Designing a nanobody against a Lysobacter anti-anti-sigma factor

A helical lysine, its positive charge met by two of the starting nanobody's aspartates, marks the binding site on the anti-anti-sigma factor of Lysobacter ruishenii. Every structure and outcome here comes from computation, not measurement.

Target: MGDGREHMDQGAPAGCRVKVEIGVLADGARARLSGDLDISCVASAKAALLDAIECHPELEFDLSGIRRLDAAGMQLLILCKRMASQRRHGLRLVDHSPAVIEQFELFNLAAVFGDPMVVPARSNEG

Starting nanobody: DVQLQESGGGLVQAGGSLRLSCAASGSVSDFDSLGWWRQAPGKEREFVARIWIDGGTILADSVKGRFTISIDSAENTLALQMNRLKPEDTAVYYCFADGLLVYWGQGTQVTVSS

Numbering runs sequentially along each chain rather than following an antibody scheme. The binder's CDR3 lies against the target's Lys81, Arg92, His96 and Phe104, while CDR2 meets the target's Glu58, Ser85 and Arg88. Each round mutates the incumbent, the best binder so far.

1. What follows from changing Asp30 to Gly in CDR1 and Ile53 to Asn in CDR2, when neither has a steady hold on the target? The pair is predicted to be advantageous and is carried forward. In a shifted pose, Asn53 hydrogen-bonds to the backbone of the target's Phe113 and rests on Met117, while Gly30 grazes Leu109, Ala110 and Phe113. The binder's Val28, Asp32 and Leu34 also gain contacts with the target's Pro116, Phe113 and Met117, respectively. This wider footprint probably explains the gain, though neither mutation can take sole credit.

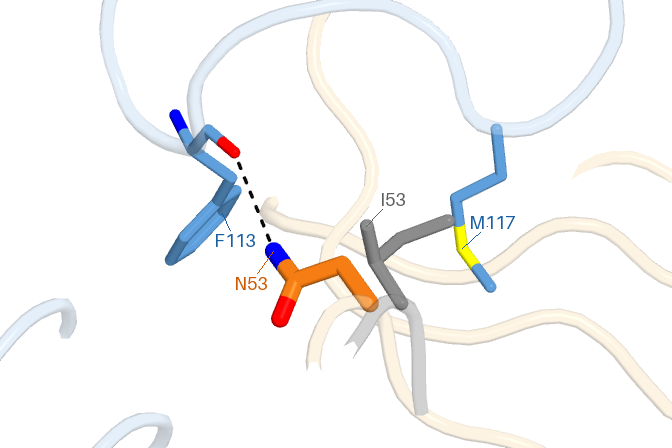
Ile53 to Asn near the target's Phe113 and Met117, with the old binder laid onto the new pose; old side chains are gray, new ones orange and target residues blue. The close-ups each come from a single predicted structure, whose polar contacts are dashed; the description keeps to bonds found in a majority of the models.

2. How does the complex respond to Trp52 to Asp, where a CDR2 indole lies against the target's Ser85, Arg88 and His89? The predicted effect is strongly negative, and the incumbent stays. No reliable pose emerges. Aspartate might seem a natural partner for arginine, but a small carboxylate probably cannot replace the broad surface of the ring.

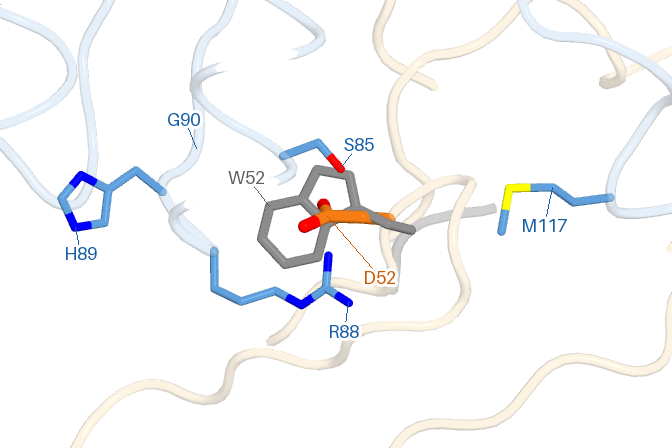
Trp52 to Asp, laid onto the earlier pose, near the target's Ser85, Arg88 and His89.

3. In CDR3, Leu101 leans on the target's His96 and Phe104, so what does Leu101 to Asn do? It is predicted to stabilize the complex and joins the incumbent. Asn101 keeps the contact with Phe104 and forms a hydrogen bond to His96, plausibly because an amide of about leucine's size suits a polar ring. The binder's framework also gains contacts, with Trp37 reaching the target's Glu58, Glu44 its Ala26 and Arg45 its Asp27.

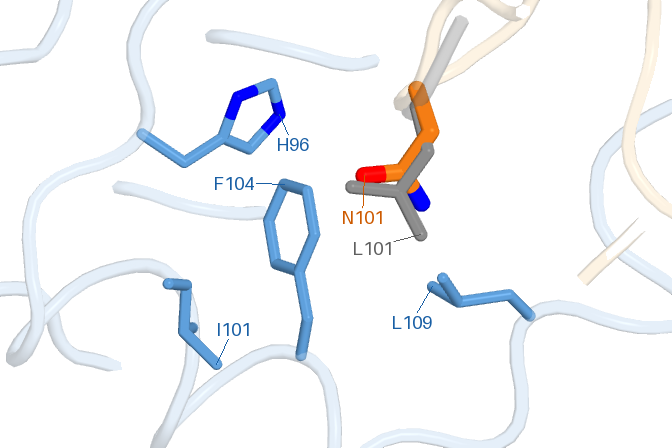
Leu101 to Asn beside the target's His96 and Phe104.

4. The binder's Arg50 forms a salt bridge with the target's Glu58 and touches Gly90, but also sits near the like charge of Arg92. Where does Arg50 to Tyr leave that balance? The mutation is predicted to be severely damaging and is dropped. The model cannot place this variant with confidence. The salt bridge likely matters more than the repulsion, although a rigid ring may also fit poorly.

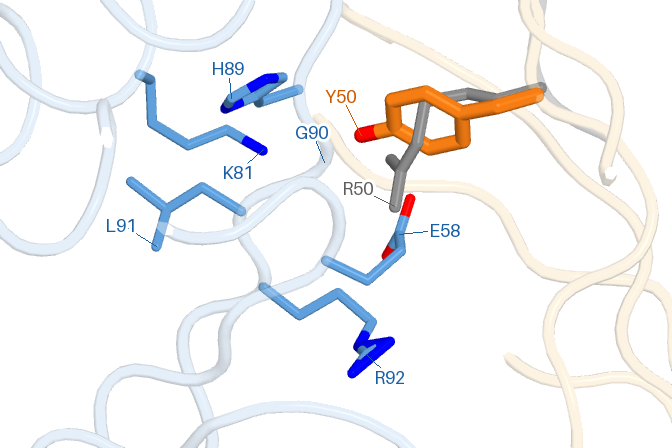
Arg50 to Tyr, laid onto the earlier pose, near the target's Glu58, Gly90 and Arg92.

5. What about Gly26 to Leu, Asp32 to Gly and Gly99 to Ala together? Gly26 brushes the target's Pro120, Asp32 pairs with Lys81 and touches Phe113, and the backbone of Gly99 hydrogen-bonds to Lys81. The set is predicted to destabilize the complex greatly. Ala99 keeps the hydrogen bond and reaches the target's Asp115, but the salt bridge from position 32 is gone and Leu26 finds no steady partner. As the pose moves, the binder's Val28 leaves the target's Pro116 and Pro120, and Leu34 leaves Met117. Any of the mutations could be responsible.

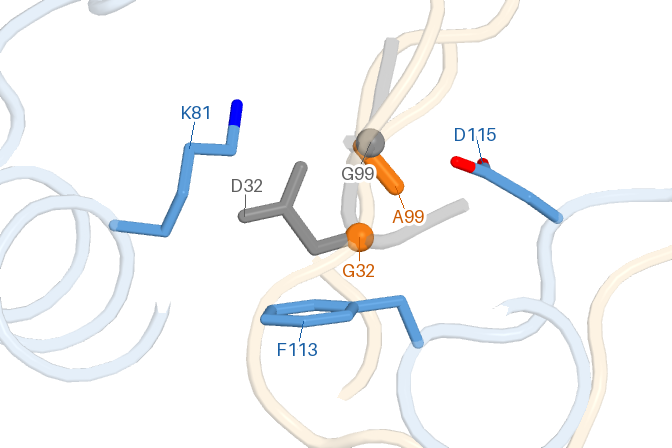
Gly99 to Ala and Asp32 to Gly near the target's Lys81, Phe113 and Asp115.

6. Asn101 hydrogen-bonds to the target's His96 and touches Phe104, so how does Asn101 to Phe compare? It is predicted to be tolerated, with no clear gain, and Asn101 remains. Phe101 lies against both target rings, suggesting that aromatic contact roughly compensates for the lost hydrogen bond.

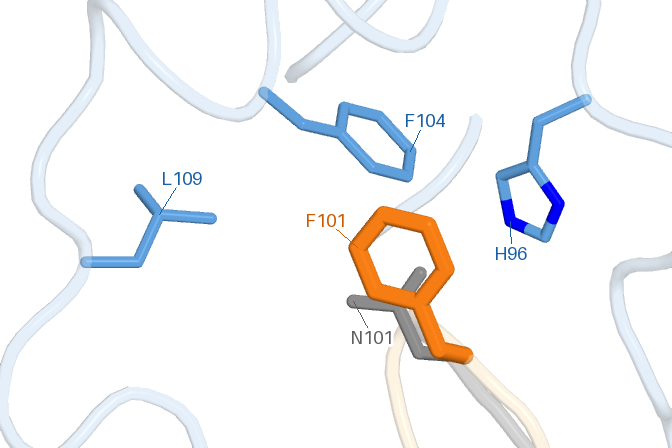
Asn101 to Phe beside the target's His96 and Phe104.

7. What comes of Phe31 to Leu, at a CDR1 position that only skims the target's Phe113? The predicted effect is neutral, and the incumbent is unchanged. Leu31 lightly touches Phe113 and Met117. The binder's Ile71 gains the target's Met117 while Val28 loses Pro116, a trade that may simply even out.

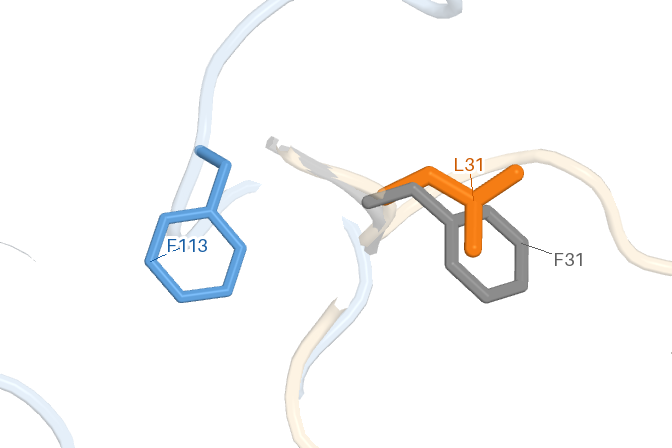
Phe31 to Leu near the target's Phe113.

8. How do Ser27 to Asp, Asp32 to Asn and Ile58 to Asp fare as a group? Ser27 has no steady partner, Asp32 engages the target's Lys81 and Phe113, and Ile58 just reaches Arg88. The predicted effect is heavily negative. Asn32 now lies on the target's Ser85, and neither new aspartate gains a contact. The pose shifts, separating the binder's Val28 and Leu34 from the target's Pro116, Met117 and Pro120. That separation may explain the decline, but which mutation causes it is unclear.

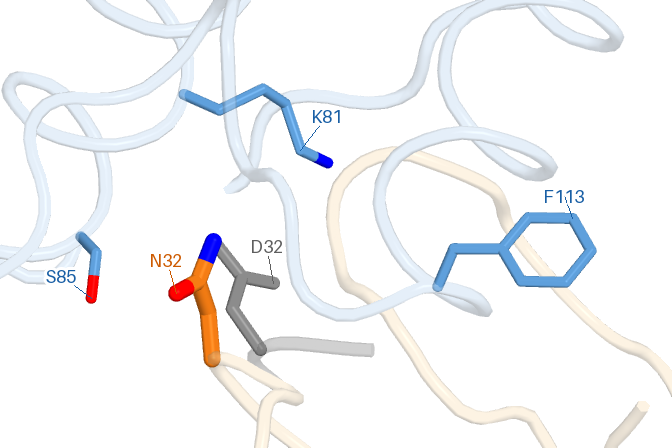
Asp32 to Asn near the target's Lys81, Ser85 and Phe113.

9. Consider Gly26 to Trp, Gly30 to Ile and Ile58 to Ser. What happens when these light contacts change, Gly26 with the target's Pro120, Gly30 with Leu109, Ala110 and Phe113, and Ile58 with Arg88? The combination is predicted to be very damaging. Ser58 still grazes Arg88, but neither Trp26 nor Ile30 holds the target. In the altered pose, the binder's Val28 loses both target prolines, Pro116 and Pro120, and Asp32 loses Phe113. Replacing the glycines may reshape CDR1, though their separate roles are unresolved.

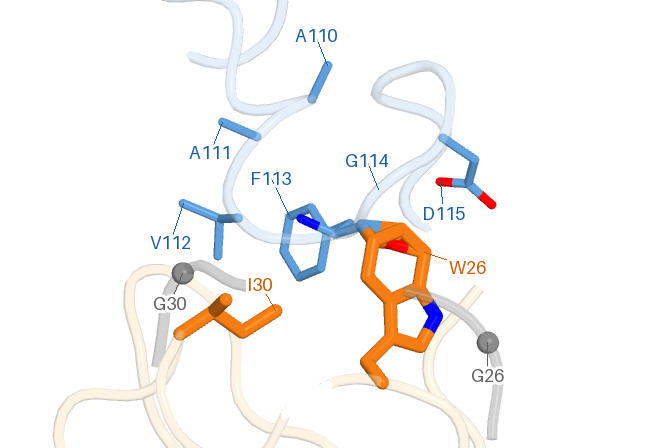
Gly26 to Trp and Gly30 to Ile, with the old binder laid onto the new pose, near the target's Ala110 to Asp115.

10. What do Leu100 to Asp and Val102 to Leu do to CDR3? Leu100 nestles among the target's Ile78, Leu93, Phe104 and Phe113, its backbone hydrogen-bonded to His96, while Val102 rests on Arg92. The pair is predicted to destabilize the complex severely. No dependable pose is found. Aspartate is the likelier culprit, since burying a charge in a hydrophobic pocket is costly, but neither mutation is tested alone.

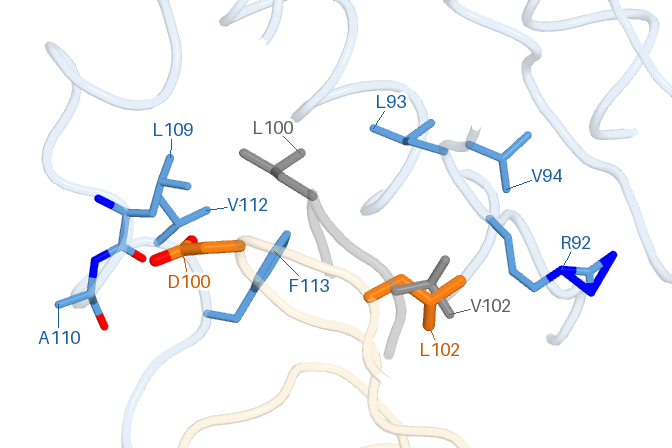
Leu100 to Asp and Val102 to Leu, laid onto the earlier pose, near the target's Arg92, Leu93 and Phe113.

11. Taken alone, what does Gly26 to His do, given the glycine's faint contact with the target's Pro120? It is predicted to be damaging and is set aside. His26 reaches the target's Val118, but the pose shifts, costing the binder's Val28 its proline contacts and Asp32 its contact with Phe113. The same losses accompany Trp26, which suggests that CDR1 depends on glycine's small size or backbone freedom here.

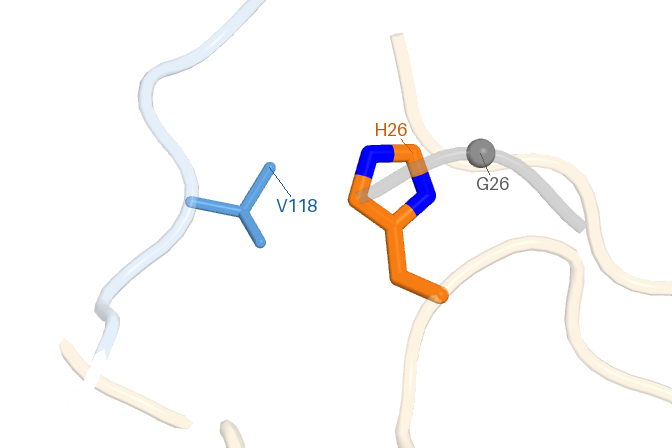
Gly26 to His near the target's Val118, with the old binder laid onto the new pose.

12. Asn53 holds the target's Phe113 backbone and Met117, while Gly56 brushes Arg88. What is the result of Asn53 to Ile with Gly56 to Phe? The predicted effect is negative. Phe56 settles against Arg88, but Ile53, with no polar group in its side chain, loses its hold. The binder shifts, its Val28 and Asp32 slipping from the target's prolines and Phe113. These losses apparently outweigh the new contact.

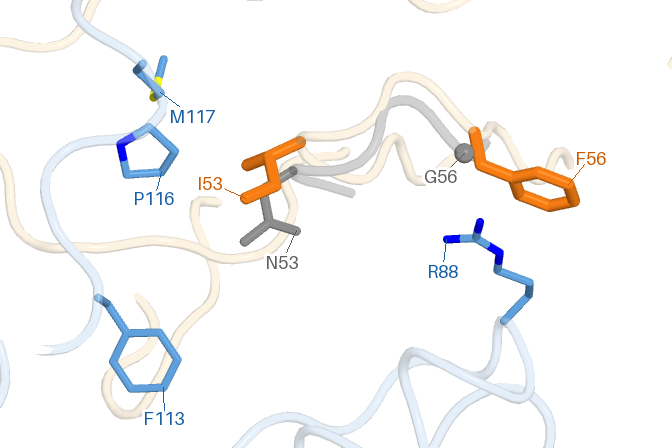
Asn53 to Ile and Gly56 to Phe near the target's Arg88, Phe113 and Met117.

13. And Gly56 to Phe by itself, beside the target's Arg88, with Asn53 left in place? This is predicted to be highly damaging. Phe56 again lies on Arg88, and the binder's Trp52 gains a hydrogen bond to the target's Ser85. Yet the pose moves, and the binder's Val28, Asp32 and Leu34 lose the target's Pro116, Phe113 and Met117. The phenylalanine suffices to do harm, perhaps by tilting the nanobody. The contacts do not explain why it fares better alongside Ile53.

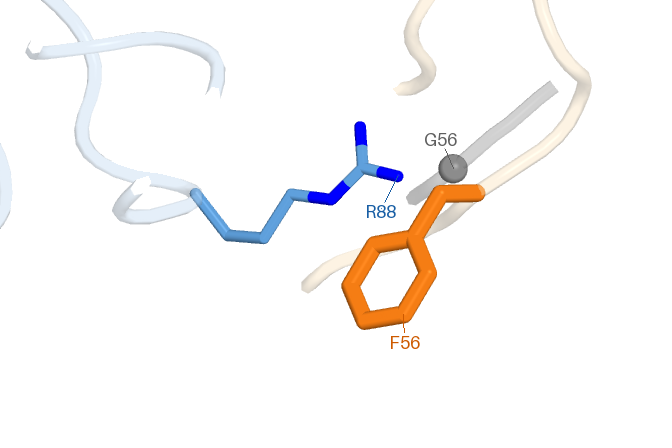
Gly56 to Phe beside the target's Arg88.

14. Gly99 binds the target's Lys81 through its backbone, so what does Gly99 to Leu change? It is predicted to destabilize the complex. The hydrogen bond survives and the binder's Ile58 gains firmer contact with the target's Arg88, but in the shifted pose Val28 loses the prolines and Asp32 loses Phe113. Ala99 also came with a shift, so there may be little room for a side chain here.

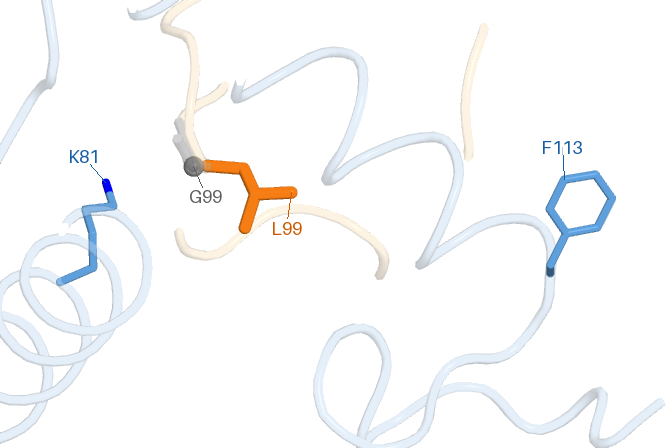
Gly99 to Leu near the target's Lys81 and Phe113.

15. What of Gly26 to Arg with Ile51 to Leu, where the old residues skim the target's Pro120 and Met117, respectively? The predicted effect is negative, so the incumbent stands. Neither new residue makes a steady contact, and the binder's Val28 and Asp32 again leave the target's prolines and Phe113 as the pose changes. This fits a preference for Gly26, although Leu51 may contribute.

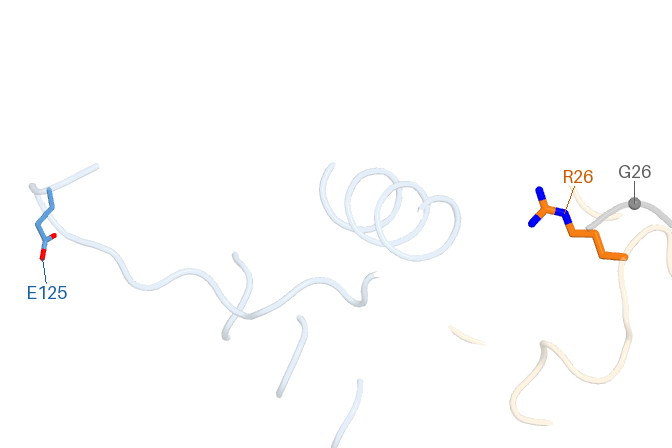
Gly26 to Arg, shown with the target's Glu125.

16. How do Asp32 to Asn, Ile58 to Arg and Leu100 to Trp combine? Asp32 engages the target's Lys81 and Phe113, Ile58 grazes Arg88, and Leu100 occupies the pocket of Ile78, Leu93, Phe104 and Phe113. The set is predicted to be advantageous and becomes the incumbent. Trp100 keeps leucine's contacts, extends to the target's Leu77, Lys81, Leu109 and Val112, and adds a hydrogen bond to the Leu109 backbone. Asn32 gives up the salt bridge but stays on Phe113, and Arg58 touches the target's Pro57. A better-filled pocket is the likeliest explanation, though no variant isolates the tryptophan.

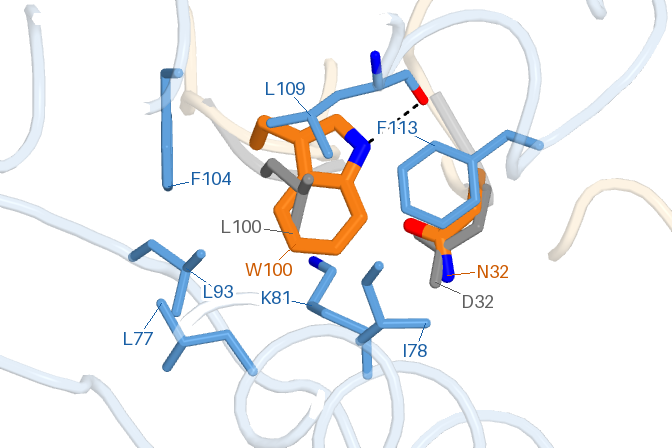
Leu100 to Trp and Asp32 to Asn among the target's Leu77, Ile78, Lys81, Leu93, Phe104, Leu109 and Phe113.

The round 16 design is the best overall, with a confidently modelled interface and far better predicted binding than the start. It carries Gly30, Asn32, Asn53, Arg58, Trp100 and Asn101.

Final nanobody: DVQLQESGGGLVQAGGSLRLSCAASGSVSGFNSLGWWRQAPGKEREFVARIWNDGGTRLADSVKGRFTISIDSAENTLALQMNRLKPEDTAVYYCFADGWNVYWGQGTQVTVSS

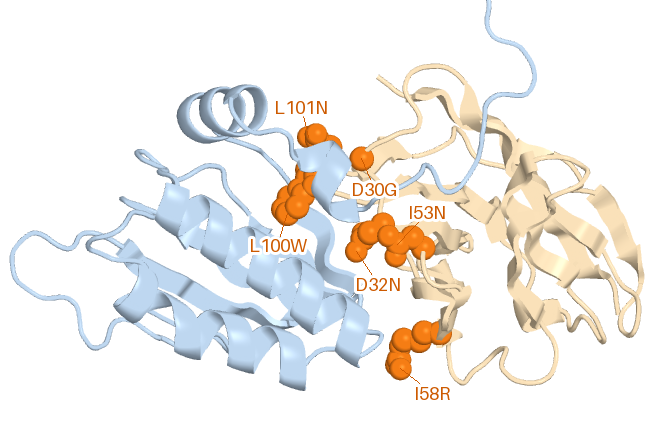
The final complex, with the target pale blue, the binder pale orange and side chains that differ from the start as orange spheres.

What does this target want? The predictions favor a large hydrophobic side chain at binder position 100, with tryptophan both filling the pocket and bonding to the target's backbone. Beside it, Asn or Phe at 101 suits the target's His96. In CDR2 they favor Arg50 opposite the target's Glu58 and Trp52 across Ser85, Arg88 and His89. The best design also retains salt bridges from its Asp54 to the target's Arg88 and from Asp98 to Lys81, though neither is tested by mutation.

The predictions also favor keeping the binder's Val28, Leu34, Asn53 and position 32 against the target's stretch from Phe113 to Pro120. They disfavor larger residues at the binder's Gly26, Gly56 and Gly99, the loss of Arg50 or Trp52, and probably a charge at position 100. A new local contact is not expected to help if it pulls CDR1 away from that stretch.